Engineer: The target is a DUF3562 domain-containing protein from Microbacteriaceae.

Target sequence: MDSKQEKNAVDDVVRRLEVRYADLPTGRVKSVVTECHGSLSDKPIRDFIPVLVEHAARSQLRAERDAAPFEAPHAA

Starting binder: SPVIDKIISKLKTMYDQVEAMDDPENEPVLKLIKAIIQRLENGKTDGLEWSLQTLKNMLGDYGGKFDDQIAVTDEMMSMLQ

The predicted pose of the binder on its target:
């Protein structure tokens, strides 16, 4: 998988998770996915990166949704 | 390779087992198993032990839900020495 294909696949992860976690502040899903993606920059098998990003991001976003009792104006 | 073919077969069986649970939270597991199978079917065997360890780690993130699948993953890694 080349870097353009990887970026497109990670962008797809963002889109899917934005639907699933639509109750979180705008931009938060993309921020979490971007952070998870960056943490995997040194991993050897890039074919797995979108799957690993999605798994890690879903775990973190689930925890944030459960911990967000109200919507703050600048919580993004 | 007979070892690689056996690993592919075990991964396909694992895929079917996880799919049969019919749980949307398992989607990353299904995707990772499929990605490993696709690499092996394309003759890409480099990093296979790392790939299987990565699968084992993900399976472990679900508590004890995948203990059987973890044991099979350990078996596959032992076949690689």
């Amino acid at each position: 998988m080349d870097s353009k294909q990887e970026k497109n696949a990670v962008d797809d992860v963002v889109r899917r998770l934005e639907v699933r976690y639509a109750d979180l502040p705008t931009g938060r899903v993309k921020s979490v996915v971007t952070e998870c993606h960056g943490s995997l920059s040194d991993k050897p098998i890039r074919d797995f990166i979108p799957v690993l990003v999605e798994h890690a991001a879903r775990s973190q976003l689930r925890a944030e949704r459960d911990a967000a009792p109200f919507e703050a104006p600048h919580a993004a | 390779s007979p070892v690689i073919d056996k690993i592919i077969s075990k991964l396909k069986t694992m895929y079917d087992q996880v799919e049969a649970m019919d749980d949307p939270e398992n989607e990353p597991v299904l995707k990772l198993i499929k990605a490993i199978i696709q690499r092996l079917e394309n003759g890409k065997t480099d990093g296979l032990e790392w790939s299987l360890q990565t699968l084992k780690n993900m399976l472990g993130d679900y508590g004890g839900k995948f203990d059987d699948q973890i044991a099979v993953t350990d078996e596959m890694m032992s076949m690689l020495q």

Analyst: All structures and outcomes here are computed predictions, not measurements.

Engineer: Does L32A reduce the binder's hold on the target?

Analyst: Yes, the predicted hold is greatly reduced. Leu32, in the binder's second helix, packs against target Phe48 and Val51. With alanine, no reliable bound arrangement emerges, suggesting that this hydrophobic patch needs more than a methyl group. The starting design remains the running best.

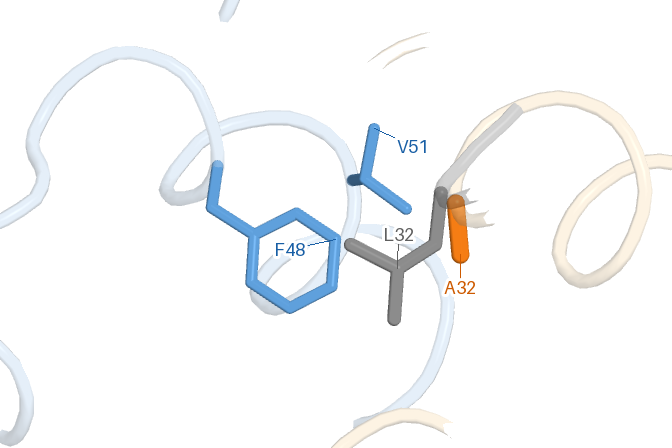
L32A beside target Phe48 and Val51, with the old side chain gray, the new one orange and target residues blue. Throughout, dashed lines are the polar contacts of just the one model drawn; only those that persist from model to model count as bonds in the text.

Engineer: Does G47H give the target a stronger partner?

Analyst: Yes, a much stronger one is predicted. The binder's loop residue Gly47 only grazes target Ile45, whereas histidine rests against both Pro44 and Ile45. Its ring probably covers surface that glycine leaves bare. This becomes the running best.

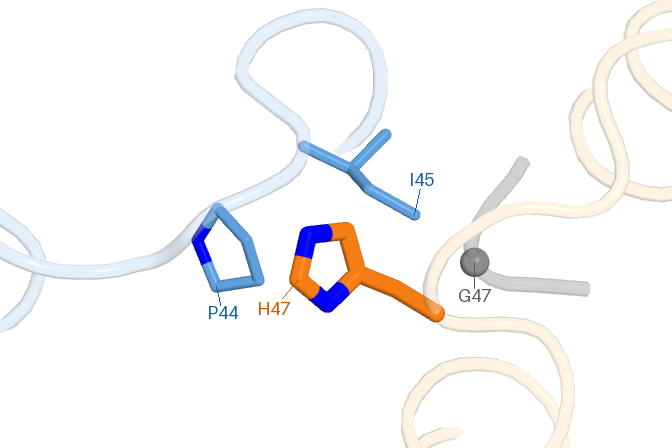
G47H with target Pro44 and Ile45.

Engineer: Is the version with E25I and D61E a better binder than the running best?

Analyst: No, it is predicted to be far poorer, so neither is kept. Binder Glu25, in helix 2, forms salt bridges with target Arg20, Arg58 and Arg62, plus a backbone hydrogen bond with Arg58. Isoleucine makes no lasting contact. In helix 3, Glu61 keeps Asp61's hydrogen bond to target His55 but loses its packing, and binder Leu32 leaves target Val51. Either substitution could be responsible.

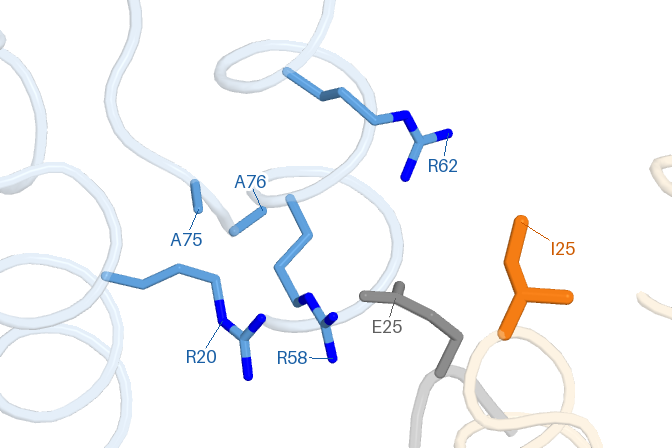
E25I near target Arg20, Arg58 and Arg62.

Engineer: Does E25Q weaken the hold?

Analyst: No, the predicted hold is about the same, and Glu25 stays. Glutamine gives up all three salt bridges but retains the backbone hydrogen bond with target Arg58. A negative charge therefore seems dispensable here, at least with a polar side chain of similar length.

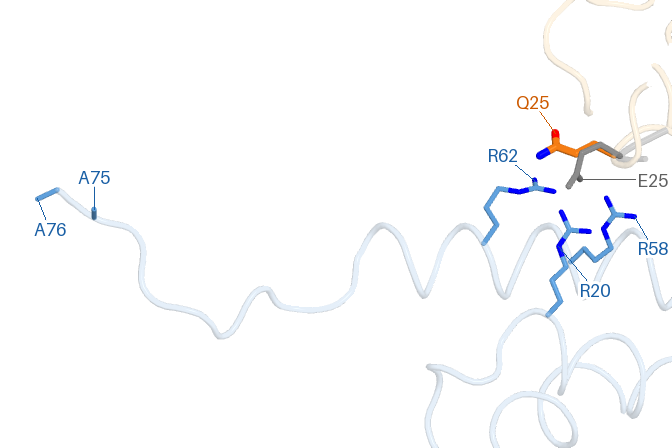
E25Q near target Arg20, Arg58 and Arg62.

Engineer: Do A35V and Y62T together make a stronger partner?

Analyst: No, a far weaker one is expected, and both are dropped. In helix 2, Val35 adds target Asp47 to alanine's contact with Phe48. In helix 3, Thr62 loses tyrosine's packing against target His55. Binder Leu32 also leaves target Val51, and binder Arg39 leaves Phe48. Both new residues are beta-branched, which helices tend to disfavor, but their effects cannot be separated.

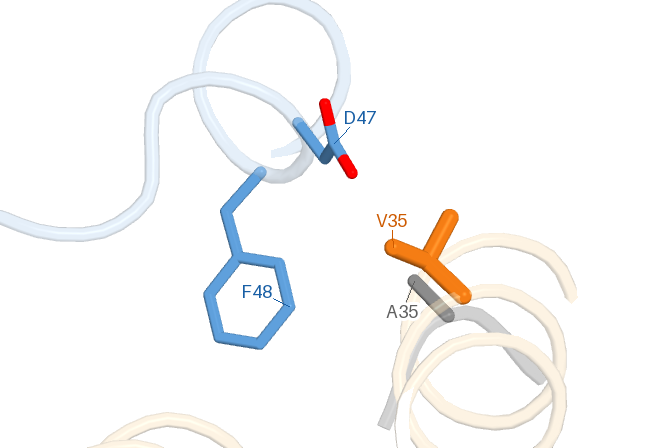
A35V beside target Asp47 and Phe48.

Engineer: Is the candidate with A35L and W50Y a better binder?

Analyst: Yes, it is predicted to be better, and becomes the running best. Leu35 offers target Phe48 more hydrophobic surface than alanine does. In helix 3, Tyr50 keeps tryptophan's contacts with target Pro44, Ile45 and Phe48, though not Lys43. Binder Leu32 loses target Val51. Closer packing around Phe48 may explain the gain, but the credit belongs to the pair.

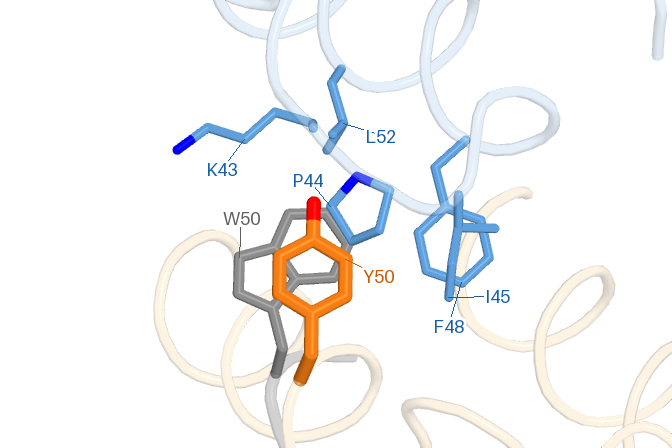
W50Y among target Lys43, Pro44, Ile45, Phe48 and Leu52.

Engineer: Does L32G loosen the binder's grip?

Analyst: Yes, the modelled grip is far looser, so Leu32 stays. Where leucine packs against target Phe48, glycine merely brushes Phe48 and Val51. Other contacts shift both ways: binder Arg39 gains a salt bridge with target Asp47, for example, while binder His47 loses target Pro44. Glycine probably leaves a cavity and destabilizes the helix.

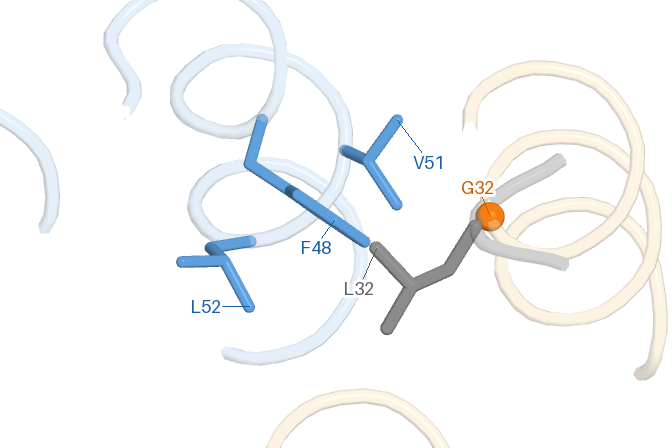
L32G facing target Phe48, Val51 and Leu52.

Engineer: Do E25D and M58H give the target a stronger partner?

Analyst: No, the prediction is a much weaker one, and neither carries forward. The shorter Asp25 keeps all three salt bridges but loses the backbone hydrogen bond with target Arg58. In helix 3, His58 adds target Leu52 to methionine's contact with His55. Shorter reach or a more polar ring could be costly, but keeping the salt bridges is evidently not enough.

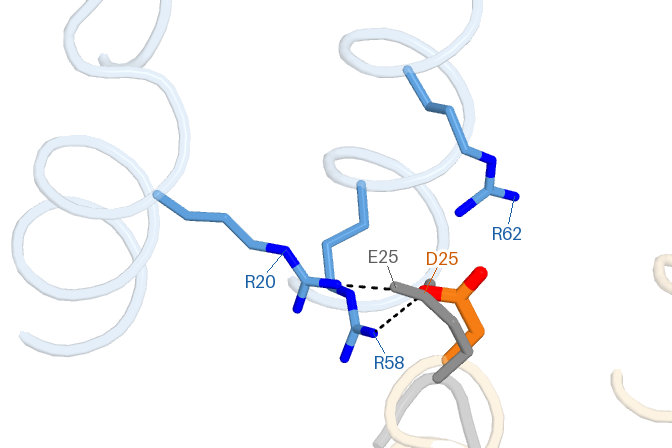
E25D with target Arg20, Arg58 and Arg62.

Engineer: Is the L32K version a better binder?

Analyst: No, it is computed to be far poorer and is discarded. Leucine's contact with target Phe48 gives way to no dependable binding arrangement at all. Burying lysine's charge against a hydrophobic patch is the likely problem.

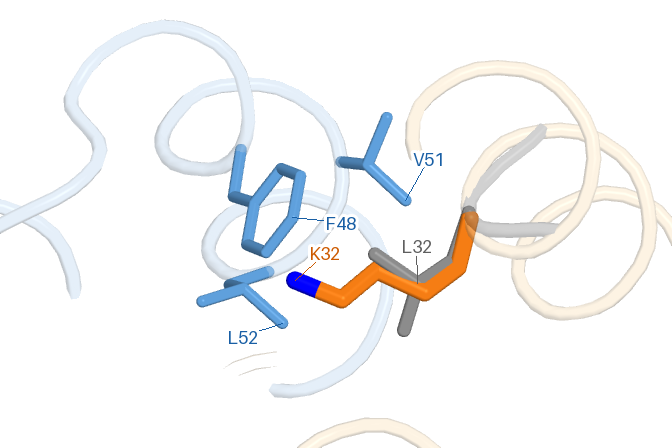
L32K, overlaid on the earlier design's pose, near target Phe48, Val51 and Leu52.

Engineer: Do Y50A and Y62H reduce the hold?

Analyst: Yes, the predicted hold is reduced, so both tyrosines stay. Ala50 loses the ring's contacts with target Pro44, Ile45 and Phe48, and His62 only skims target His55, where tyrosine packs. Both remove packing surface, so either may contribute.

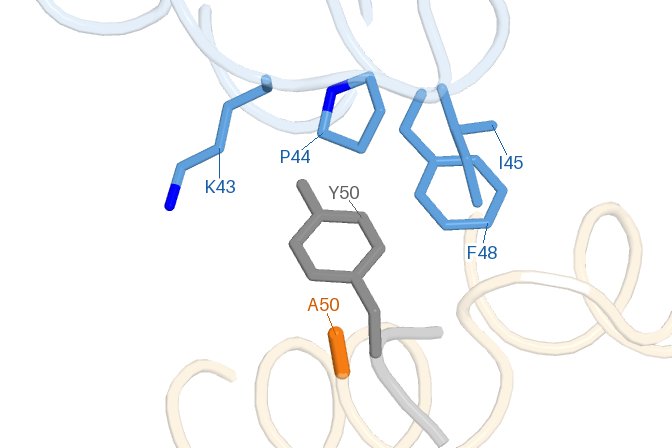
Y50A beside target Lys43, Pro44, Ile45 and Phe48.

Engineer: Do K31T and M58I make a stronger partner?

Analyst: No, an equivalent one is expected, and the running best stands. In helix 2, Thr31 still touches target Val51, shedding both lysine's salt bridge with Glu54 and its like-charge encounter with Arg16. Those changes may cancel. Ile58 stays hydrophobic, retaining target His55 and adding Leu52.

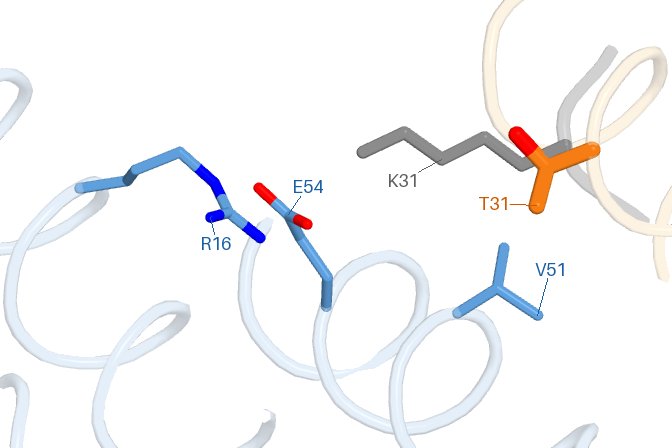
K31T near target Arg16, Val51 and Glu54.

Engineer: Is the candidate with H47I and Y62L a better binder?

Analyst: No, they are predicted to be on par, so neither substitution is adopted. Ile47 covers target Pro44 and Ile45 as histidine does, and Leu62 replaces tyrosine against target His55. Packing seems to matter more than a ring at these positions. Binder Glu25 loses its backbone hydrogen bond and binder Tyr50 loses target Phe48, without evident net cost.

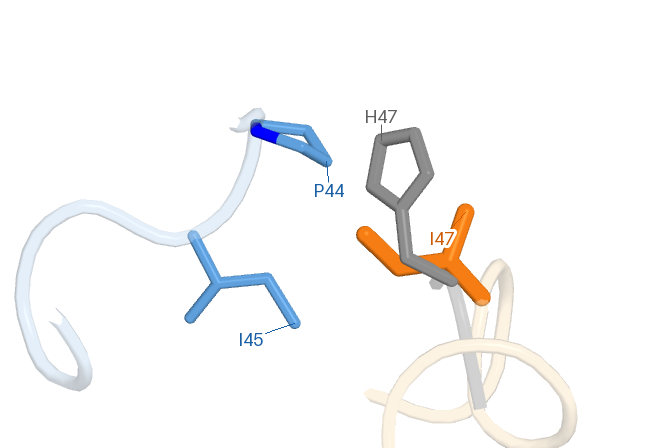
H47I against target Pro44 and Ile45.

Engineer: Does M58P weaken the hold?

Analyst: Yes, the modelled hold is weaker, and Met58 stays. Proline touches target His55 just as methionine does, so the contacts don't explain it. Lacking a backbone amide hydrogen, proline may distort helix 3.

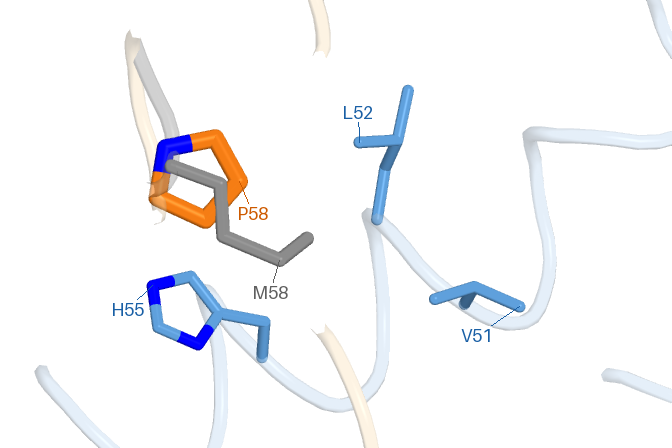
M58P near target Val51, Leu52 and His55.

Engineer: Do L32D and Y50L give the target a stronger partner?

Analyst: No, a far weaker one is predicted, and both are dropped. Asp32 touches target Val51 instead of Phe48, putting a charge on hydrophobic surface. Leu50 keeps target Pro44 but loses Ile45 and Phe48. Binder Leu35 gains target Asp47, but Phe48 loses two partners, which plausibly matters more.

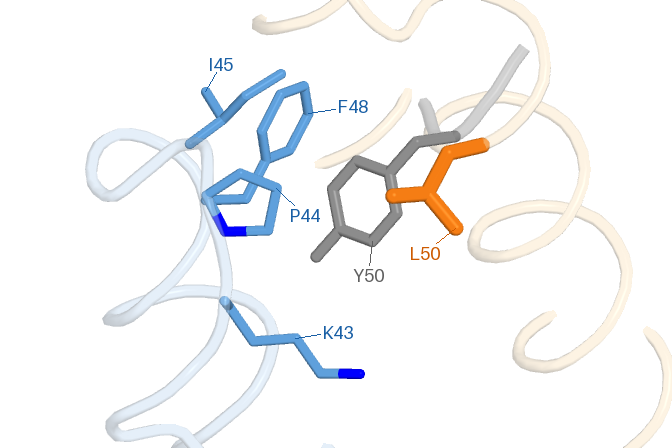
Y50L beside target Lys43, Pro44, Ile45 and Phe48.

Engineer: Is the L32I version a better binder?

Analyst: No, it is computed to be on par, so Leu32 remains. Isoleucine keeps target Phe48 and adds Val51. Binder Leu35 gains target Asp47, while binder Pro28 and Arg39 lose target Arg58 and Phe48, respectively. Matching leucine's size and hydrophobicity appears sufficient.

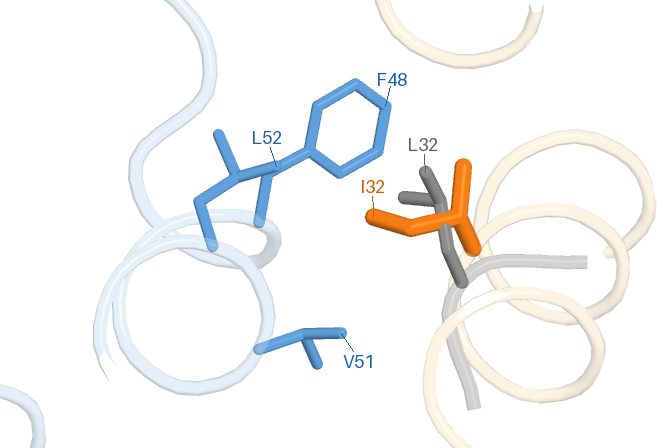
L32I facing target Phe48, Val51 and Leu52.

Engineer: Does L32Y reduce the hold?

Analyst: Yes, the predicted hold falls sharply, and it is not kept. Tyrosine reaches target Val51 and Leu52 as well as Phe48. However, binder Ile36 loses target Phe48, binder Tyr50 loses target Ile45, and binder Glu25 loses its backbone hydrogen bond. The larger ring probably crowds the interface.

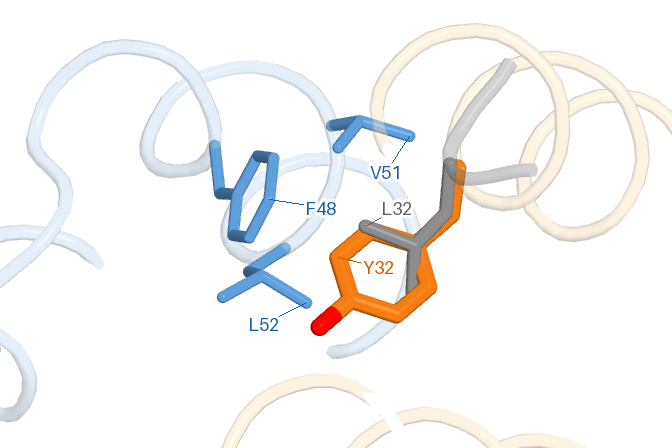
L32Y facing target Phe48, Val51 and Leu52.

Engineer: Does P28L make a stronger partner?

Analyst: Yes, a stronger one is expected, and it becomes the running best. In helix 2, proline packs against target His55 and Arg58. Leucine keeps both and extends to Val51 and Glu54, while binder Tyr62 gains a hydrogen bond to target Arg58. The longer side chain likely fills this stretch of target helix more fully.

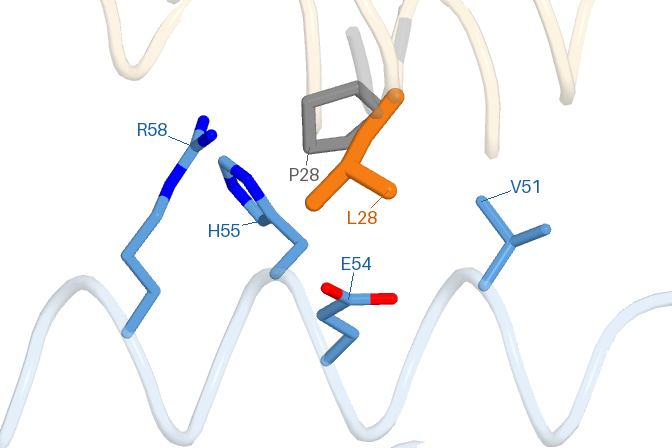
P28L among target Val51, Glu54, His55 and Arg58.

Engineer: Is the candidate with K31G and I36N a better binder?

Analyst: No, the two are predicted to be on par, and the running best stands. Gly31 loses target Val51 but also lysine's closeness to the like-charged Arg16. In the same helix, Asn36 only grazes target Phe48, where isoleucine packs, and binder Tyr50 loses target Lys43 and Phe48. Relief from repulsion may offset the lost packing, or these contacts may be secondary.

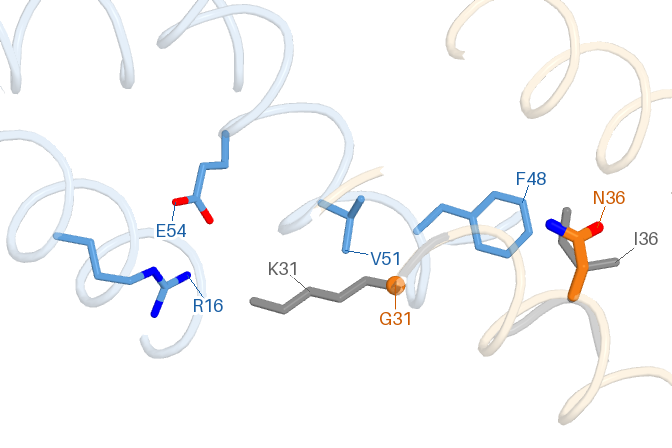
K31G and I36N near target Arg16, Phe48, Val51 and Glu54.

Engineer: Which design is best overall?

Analyst: The one carrying G47H, A35L, W50Y and P28L. It is predicted to bind far better than the start, with a confidently modelled interface.

Final binder: SPVIDKIISKLKTMYDQVEAMDDPENELVLKLIKLIIQRLENGKTDHLEYSLQTLKNMLGDYGGKFDDQIAVTDEMMSMLQ

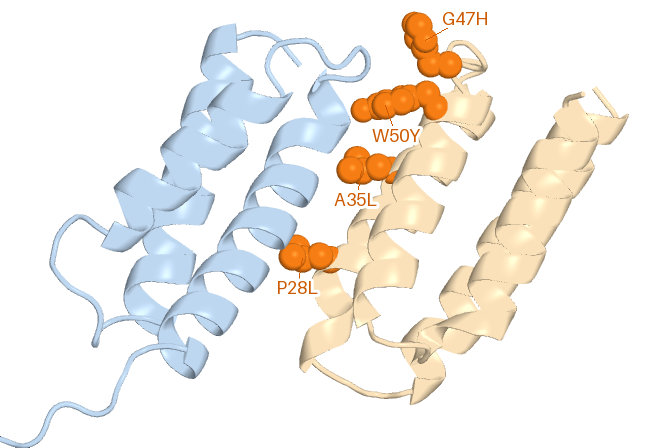
The whole final complex, target pale blue and binder pale orange, with side chains that differ from the start as orange spheres.

Engineer: What does this target want from a binder?

Analyst: The predictions favor well-fitted hydrophobic packing around target Phe48. Binder position 32 needs leucine or isoleucine, supported by Leu35 and an aromatic residue at 50, although those two were only changed in pairs. Position 47 favors a substantial side chain over target Pro44 and Ile45, and position 28 favors leucine reaching from target Val51 to Arg58.

Binder Met58, Asp61 and Tyr62 surround target His55, and paired substitutions suggest that other hydrophobic residues can serve at 58 and 62. Position 25 accepts glutamate or glutamine beside the target's arginines, while 31 and 36 look tolerant. The predictions argue against tiny, charged or oversized residues at 32, proline at 58, and stripping packing from 50 and 62 together.